Shaping a minibinder against an SMI1/KNR4 family protein

How can a small protein cover oily side chains without stranding the polar groups beside them? This site, on an SMI1/KNR4 family protein from Sphingomonadaceae, mixes both kinds of chemistry across a helix, several strands and their loops. Every structure and binding outcome described here is computed, not measured.

The target sequence: MENGNRFIRKLPDDRSLGYLHKLFTPLDDAGLERLHQALEQPFPAEFSSFLQWSNGASLFDNKIYLFGGIGSLSRDLSPEKQQPISIDDNNRIFAATNGARWADGWRVIGSVVGWSSSYAIELHRDGRCAITSEQVARSMPSFTQCLSTVIDRVDACFSCDGIIDRSHAELESALASLIRPQ

The starting 68-residue minibinder: MTEKEKLKILLEVLLMKDKNNVERLITLKMFKGKFKDEESKKIVEELISELPFSEATVKRIEDFIAED

The predicted pose of the binder on its target:
């Protein structure tokens, strides 16, 4: 069993200075209600619970983004109080560009980012979760299963010291396998 | 929805006050494959490569969106 030390970027000497992962202040009930109104449907309970534990996340040195709610128009740009990538902003674009999926009940809640590639993480009102790239999607039964699959794939590209030890091409290939059944 | 309407919404989101360039890049990369016409595809790739955007580039794209 690996421990939490894997999640802290290790540097030479005693200057372990960076977390691979960033979490955010929990989303309150009012923030969640605003998101549900903007998205015109509630989230499945599993994702609502995640947002109320952490209002989005940035994982594995910005390779996995889970989006969150923004409760005000002002942004705190300090490193300790940075806001997540906005769920409602990205869903405004998603509704425009993915109208059929929007109408079916899909919403975008995150992204997986390679050197040249990007994949959306989408969540259906019935609890299914998908990884998508342009015209291809791989659907899984739940947010937890989807996130676990994404984390396992990205985690395999990191050394125990918290740095990527794969070439750009190897990373891109590993991420591309997310949209293929295993 | 027309390709120009999609592009207009994308640009509006990208230009929101105080939005940082990391978020802009993630958004651009996530949606770059969702345009069918070649000019919109070129515009999205241009925005990705230019980040941060110049005022001249933004103005040119706004003019393109406004054409009939």
């Amino acid at each position: 069993m690996e421990n939490g030390n894997r999640f802290i970027r290790k540097l030479p000497d005693d200057r372990s200075l960076g977390y691979l992962h960033k979490l955010f202040t929990p989303l309150d009930d009012a923030g969640l209600e605003r998101l549900h109104q903007a998205l015109e449907q509630p989230f499945p309970a599993e994702f609502s619970s995640f947002l109320q534990w952490s209002n989005g996340a940035s994982l594995f040195d910005n390779k996995i983004y889970l989006f969150g709610g923004i409760g005000s128009l002002s942004r705190d740009l300090s490193p300790e109080k940075q806001q997540p990538i906005s769920i409602d902003d990205n869903n405004r674009i998603f509704a425009a560009t993915n109208g059929a999926r929007w109408a079916d009940g899909w919403r975008v809640i995150g992204s997986v980012v390679g050197w040249s590639s990007s994949y959306a993480i989408e969540l259906h009102r019935d609890g299914r979760c998908a990884i998508t790239s342009e015209q291809v999607a791989r659907s899984m039964p739940s947010f937890t299963q989807c996130l676990s699959t994404v984390i396992d794939r990205v985690d395999a590209c990191f050394s125990c010291d918290g740095i990527i030890d794969r070439s750009h091409a190897e990373l891109e290939s590993a991420l591309a396998s997310l949209i293929r059944p295993q | 929805m027309t390709e120009k309407e999609k592009l207009k919404i994308l640009l509006e989101v990208l230009l929101m006050k105080d939005k940082n360039n990391v978020e802009r890049l993630i958004t651009l990369k996530m949606f770059k494959g969702k345009f069918k016409d070649e000019e919109s595809k070129k515009i999205v790739e241009e925005l990705i490569s230019e980040l941060p955007f110049s005022e001249a580039t933004v103005k040119r794209i706004e003019d393109f969106i406004a054409e009939d």

The binder's first helix lies along target residues Asp89 to Thr97, while its second touches that same stretch and the nearby strands. Each step makes swaps in the best binder so far, called the reference, and is judged against it.

What happens on changing glutamate 23 to lysine and phenylalanine 31 to asparagine, both in the second helix? Predicted binding is weaker. The glutamate touched target Ile85 and hydrogen-bonded to the Ser86 backbone, despite sitting near negative Asp89; the phenylalanine lay against target Asn90, Ile93 and Phe94. The variant cannot be placed reliably, but any relief of charge repulsion may be outweighed by lost contacts.

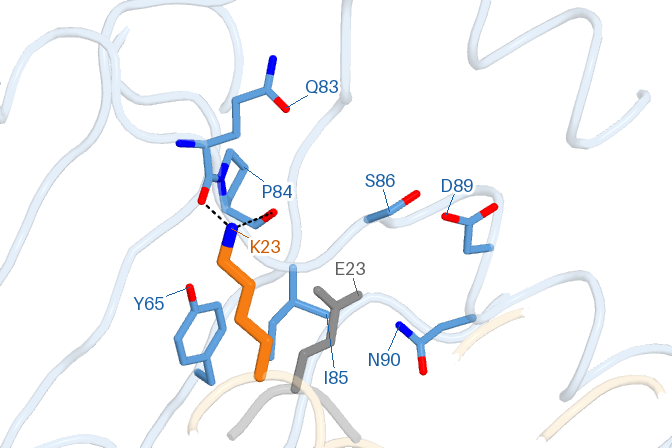
Glutamate 23 to lysine near target Ile85, Ser86 and Asp89, with the old side chain gray, the new one orange and target residues blue. These views use one predicted model apiece and draw its polar contacts as dashes; the description keeps to bonds found in a majority of the models.

What about lysine 6 to glutamine and isoleucine 9 to valine in the first helix, with methionine 16 to glutamine in the following loop? Predicted binding is much stronger, and this becomes the reference. Binder Gln6 still touches target Thr97 and adds a hydrogen bond to the Ala96 backbone. Binder Gln16 hydrogen-bonds to target Asp89, which methionine merely touched, while the valine keeps isoleucine's partners. The amides plausibly suit these polar groups, though no swap is tested alone.

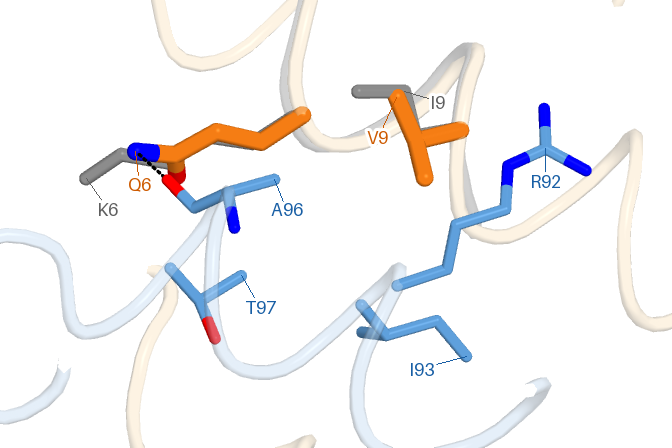
Isoleucine 9 to valine and lysine 6 to glutamine beside target Arg92, Ile93, Ala96 and Thr97.

How does the second helix take glutamate 23 to tyrosine, isoleucine 26 to phenylalanine and methionine 30 to asparagine? The modelled interface deteriorates sharply. Binder Phe26 reaches additional target residues, Phe67 and Ser111, but the tyrosine loses the bond to target Ser86. Binder Asn30 bonds to target Ser118, giving up methionine's contacts with Phe67, Asn90, Val108 and Ala120. Uncovering that largely oily patch may be costly, and binder Gln16 and Thr27 also lose their hydrogen bonds.

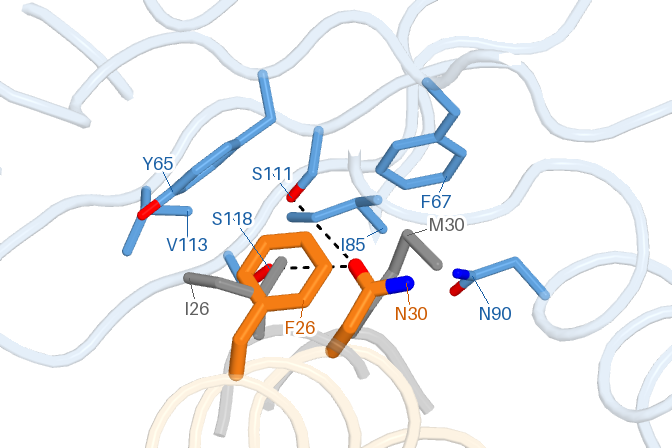
Isoleucine 26 to phenylalanine and methionine 30 to asparagine among target Tyr65, Phe67, Val113 and Ser118.

Farther along that helix, what follows from lysine 29 to isoleucine and glycine 33 to lysine? The calculation strongly disfavors the pair. The old lysine only grazed target Trp115 and Ser118, and the glycine hardly reached target Glu134. With no dependable placement for the variant, these faint contacts leave the result unexplained.

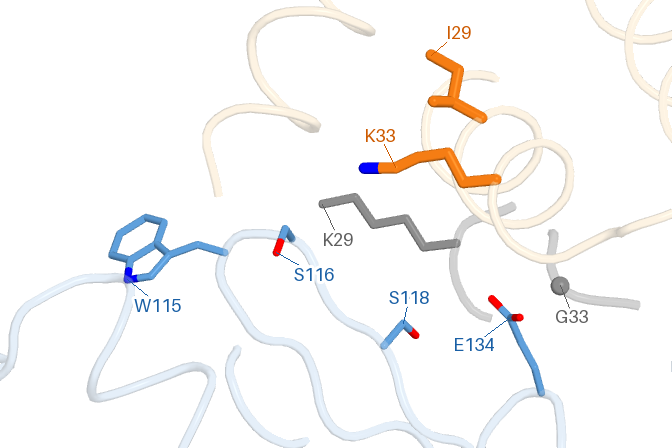
Glycine 33 to lysine and lysine 29 to isoleucine, overlaid on the reference pose near target Trp115, Ser118 and Glu134.

What if valine 9 to isoleucine accompanies lysine 29 to arginine and phenylalanine 31 to tyrosine? Predicted binding is greatly reduced. Binder Arg29 bonds to the backbone of target Trp115, and binder Tyr31 to that of target Asn90. However, binder Thr27 loses its bond to the same asparagine, and binder Met30 leaves target Asn90 and Val108. Accommodating the tyrosine's hydroxyl may disturb its neighbors.

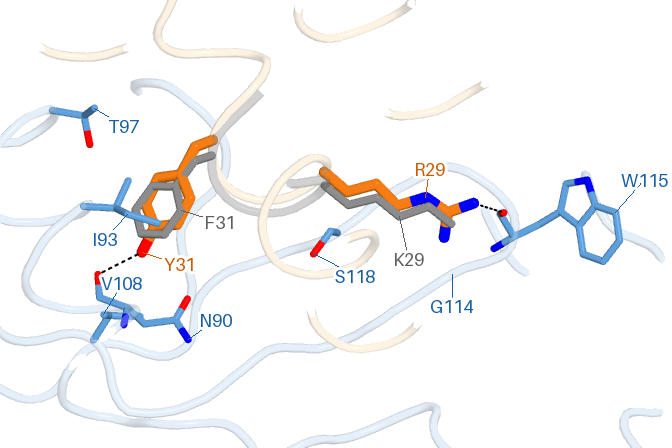
Phenylalanine 31 to tyrosine and lysine 29 to arginine with target Asn90, Ile93 and Trp115.

How do glutamate 12 to isoleucine in the first helix and lysine 32 to arginine in the second fare? They are predicted to impair binding severely. The glutamate formed a salt bridge with target Arg92, which uncharged isoleucine cannot replace. The new arginine only brushes target Ser116, and binder Gln16 loses its bond to target Asp89. The missing charge pair is a likely cause, though it is not isolated.

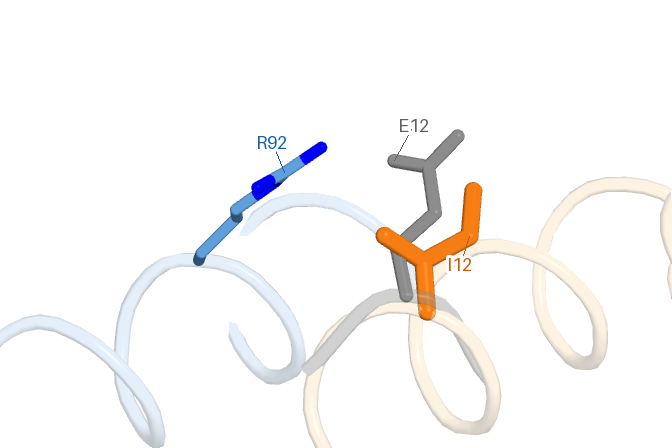
Glutamate 12 to isoleucine opposite target Arg92.

What does threonine 27 to histidine do alone, in the second helix? Predicted binding is far weaker. Histidine preserves the hydrogen bond to target Asn90 and also presses against Asn90 and Ile93. Yet binder Val9 loses target Ile93, and binder Ile26 loses target Val113. The larger ring seems to wedge the surfaces apart where threonine fits compactly.

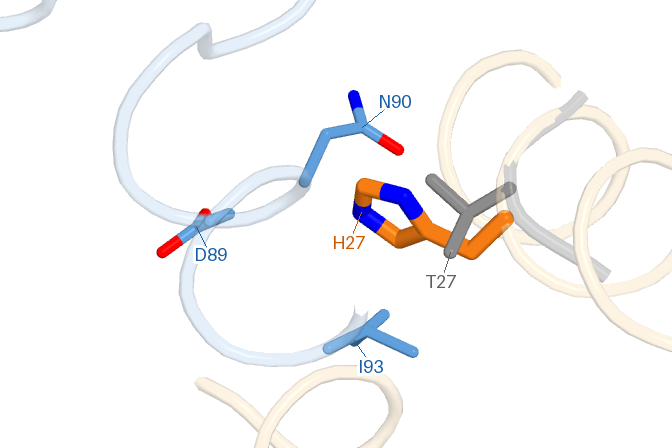
Threonine 27 to histidine beside target Asp89, Asn90 and Ile93.

What comes of pairing glutamate 23 to lysine with methionine 30 to lysine? This step is heavily disfavored by the calculation, and no reliable bound arrangement emerges. Lysine is long and flexible like methionine, but its charge would probably be uncomfortable among target Phe67, Val108 and Ala120. Removing the glutamate that bonded to target Ser86 may add to the cost.

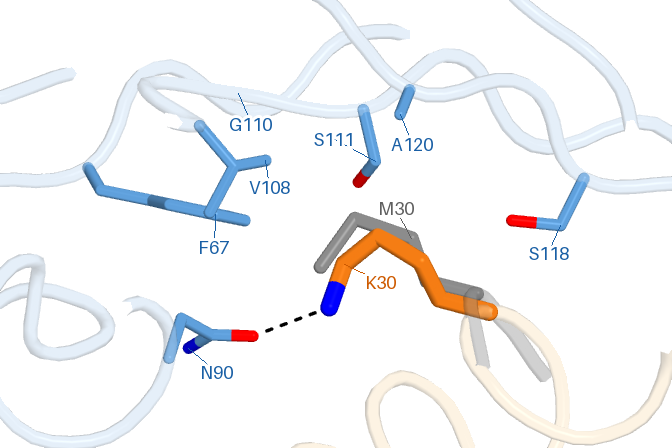
Methionine 30 to lysine with target Phe67, Asn90, Val108 and Ala120.

Where do glutamate 23 to aspartate, isoleucine 26 to phenylalanine and phenylalanine 31 to glutamine lead? The modelled interface deteriorates greatly. Aspartate keeps the charge but appears too short to bond to target Ser86. Binder Gln31 retains only target Ile93 among the old ring's partners, and binder Thr27 loses its hydrogen bond. Binder Phe26 again spreads over more surface, without rescuing the combination.

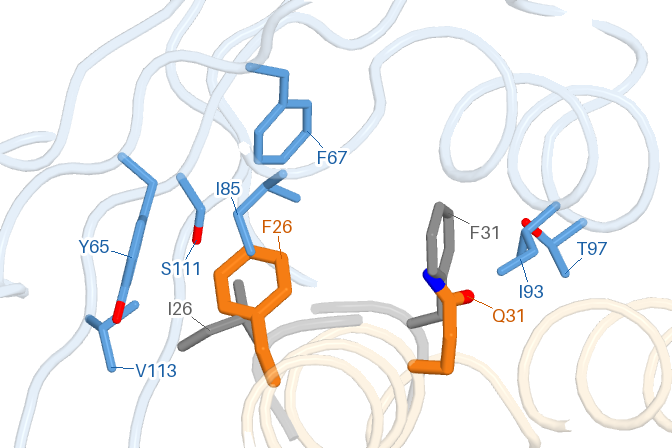
Isoleucine 26 to phenylalanine and phenylalanine 31 to glutamine near target Tyr65, Phe67, Ile85 and Ile93.

And lysine 29 to glutamine with phenylalanine 31 to lysine? Predicted binding falls steeply. The variant's position is uncertain, so only the old contacts offer clues. Binder Lys29 scarcely met the target, whereas the ring covered target Ile93 and Phe94, which are probably poor company for a charged amine.

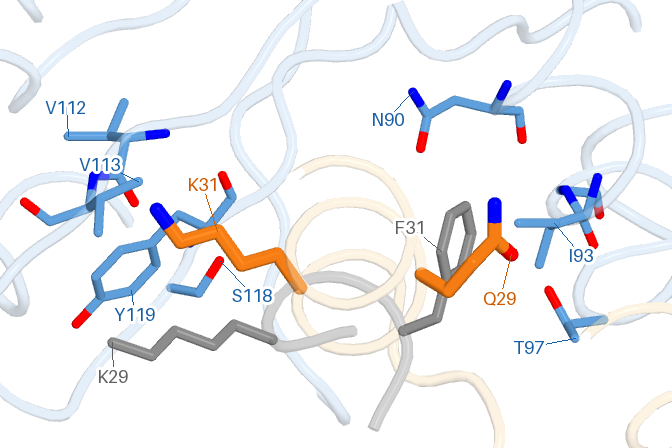
Phenylalanine 31 to lysine and lysine 29 to glutamine, overlaid on the reference pose near target Ile93, Phe94 and Ser118.

What is the effect of leucine 10 to asparagine in the first helix and isoleucine 26 to leucine in the second? Predicted binding is much weaker, and the binder sits differently. Binder Leu10 rested on target Ile93, but asparagine finds no lasting partner. Binder Leu26 abandons target Tyr65, Ile85 and Val113 and just skims Ile151. Either lost hydrophobicity or altered branching could undermine the original fit.

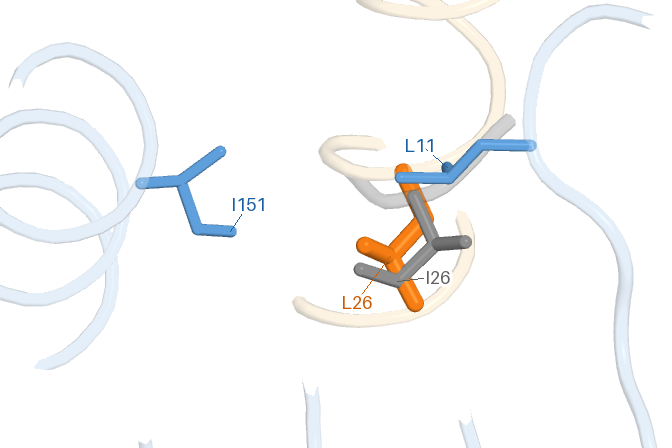
Isoleucine 26 to leucine near target Leu11 and Ile151, with the old binder overlaid on the new pose.

How about valine 13 to tyrosine in the first helix, with isoleucine 26 to leucine and methionine 30 to tyrosine? The calculation strongly disfavors them, and the binder again shifts. The valine nestled against target Asp89, Arg92 and Ile93, whereas its replacement makes no consistent contact. Binder Leu26 now meets target Leu11, and binder Tyr30 meets target Pro12 and Asp13. The rings may be too bulky for the original site.

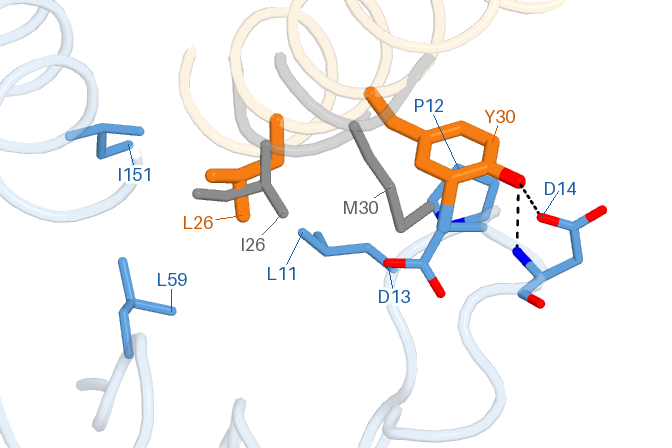
Methionine 30 to tyrosine and isoleucine 26 to leucine near target Leu11, Pro12 and Asp13, with the old binder overlaid on the new pose.

What results from threonine 27 to asparagine, lysine 29 to tyrosine and lysine 32 to serine, all in the second helix? Predicted binding is reduced. The tyrosine and serine make little or no contact. Binder Asn27 keeps the bond to target Asn90 and touches Ile93, but binder Val9 and Met30 lose target Ile93 and Asn90, respectively. As with histidine, a larger side chain at position 27 may crowd its surroundings.

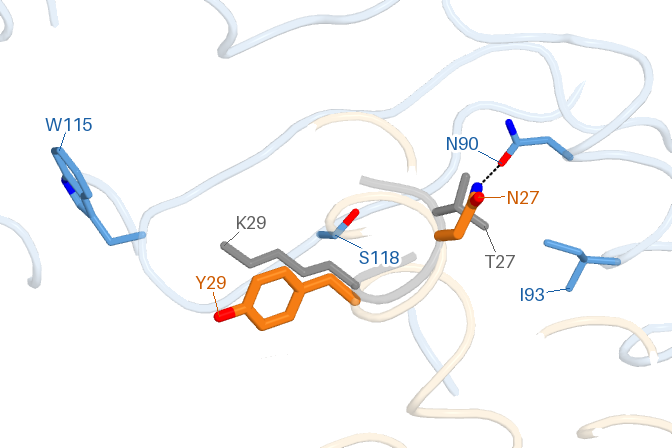
Threonine 27 to asparagine and lysine 29 to tyrosine with target Asn90, Ile93, Trp115 and Ser118.

What does phenylalanine 31 to isoleucine do by itself? It is predicted to impair binding greatly. Isoleucine only grazes target Ile93 and Thr97, where the ring lay against Asn90, Ile93 and Phe94. Binder Val9 and Lys34 also lose contacts along that target helix. Hydrophobicity alone appears insufficient here; the ring's reach and flat shape probably matter.

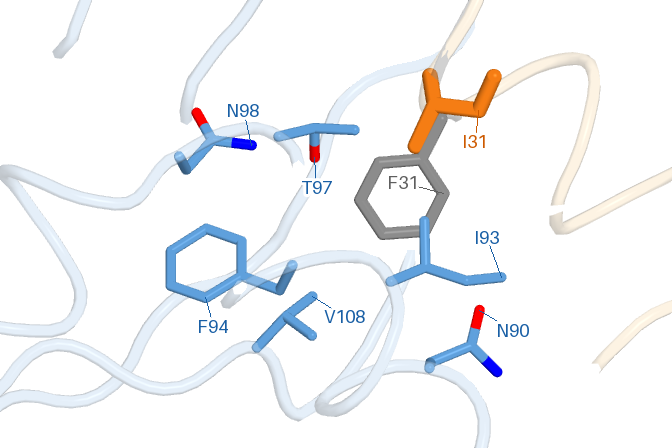
Phenylalanine 31 to isoleucine among target Asn90, Ile93, Phe94 and Thr97.

How do valine 9 to isoleucine and lysine 29 to arginine fare as a pair? The modelled interface improves, and both swaps enter the reference. Binder Ile9 touches target Arg92 and Ile93 but no longer Ala96. Where lysine hardly made contact, binder Arg29 hydrogen-bonds to the backbones of target Gly114, Trp115 and Ser117. Its broad, donor-rich tip plausibly suits this loop, although the two swaps are not separated. The same pair was strongly disfavored with tyrosine at position 31, which singles out the tyrosine as that step's liability.

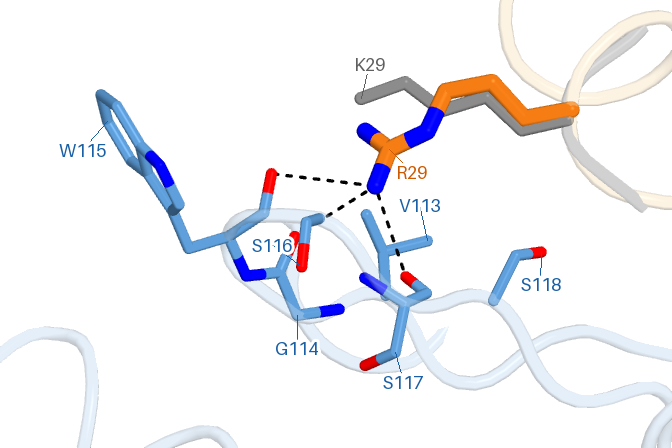
Lysine 29 to arginine beside target Gly114, Trp115, Ser116 and Ser117.

What follows from glutamine 6 to threonine, valine 13 to glutamine and phenylalanine 31 to leucine, across both helices? Predicted binding is far weaker, with no trustworthy placement. The original side chains bonded to target Ala96 or covered the surface around Ile93. Shorter reach at binder position 6, polarity at 13 and loss of the ring at 31 could each contribute.

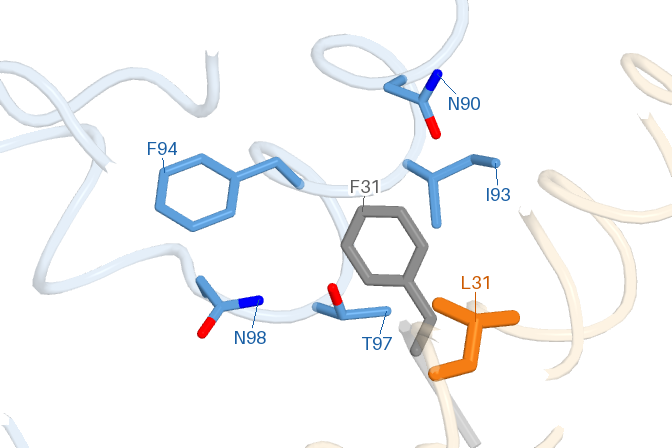
Phenylalanine 31 to leucine, overlaid on the reference pose near target Asn90, Ile93 and Phe94.

What about asparagine 20 to serine, in the loop between these helices? Predicted binding is improved, making this the reference. Neither side chain makes lasting contact with the target, so the contacts do not explain the gain. An effect on the binder's own loop shape is possible.

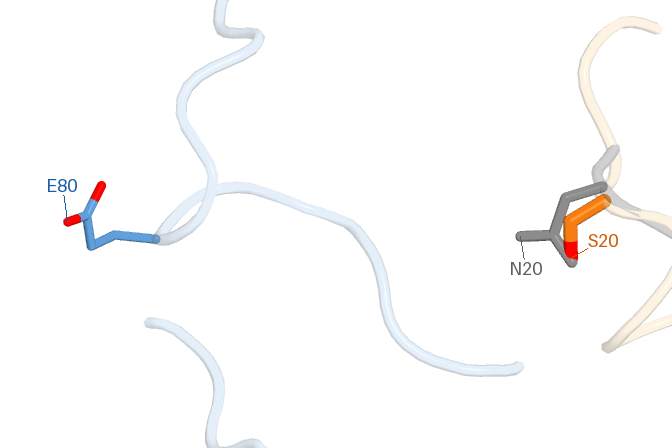
Asparagine 20 to serine, with target Glu80.

That design is the best overall, with predicted binding much stronger than at the start and a confidently modelled interface. It carries Gln6, Gln16, Ser20 and Arg29, while position 9 has returned to isoleucine.

Its sequence: MTEKEQLKILLEVLLQKDKSNVERLITLRMFKGKFKDEESKKIVEELISELPFSEATVKRIEDFIAED

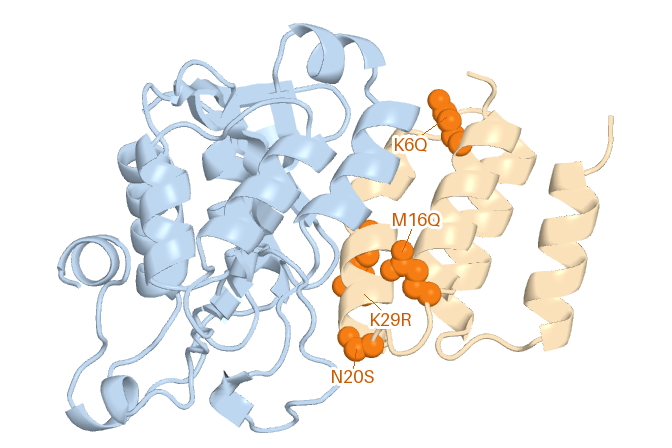
The whole final complex, with the target pale blue, the binder pale orange and side chains that differ from the start as orange spheres.

What, then, does this target want? The predictions favor a closely fitted hydrophobic center: binder Phe31 against target Ile93 and Phe94, binder Met30 over target Phe67, Val108 and Ala120, and binder Ile26 against target Tyr65, Ile85 and Val113. The binder's aliphatic Ile9, Leu10 and Val13 surround target Ile93, and its compact Thr27 bonds to target Asn90. The evidence is most direct for positions 27 and 31, where swaps are tested alone.

Around that center, the favored designs offer polar groups with enough reach. Binder Glu12 pairs with target Arg92, and binder Gln16 and Lys19 meet target Asp89. Binder Gln6, Glu23 and Arg29 bond to the target's backbone, and serine is preferred to asparagine at binder position 20. The predictions argue against replacing Phe31, even with tyrosine, enlarging Thr27, or combinations that put polar groups in the center or remove the Arg92 salt bridge. A new contact is best judged alongside those it displaces.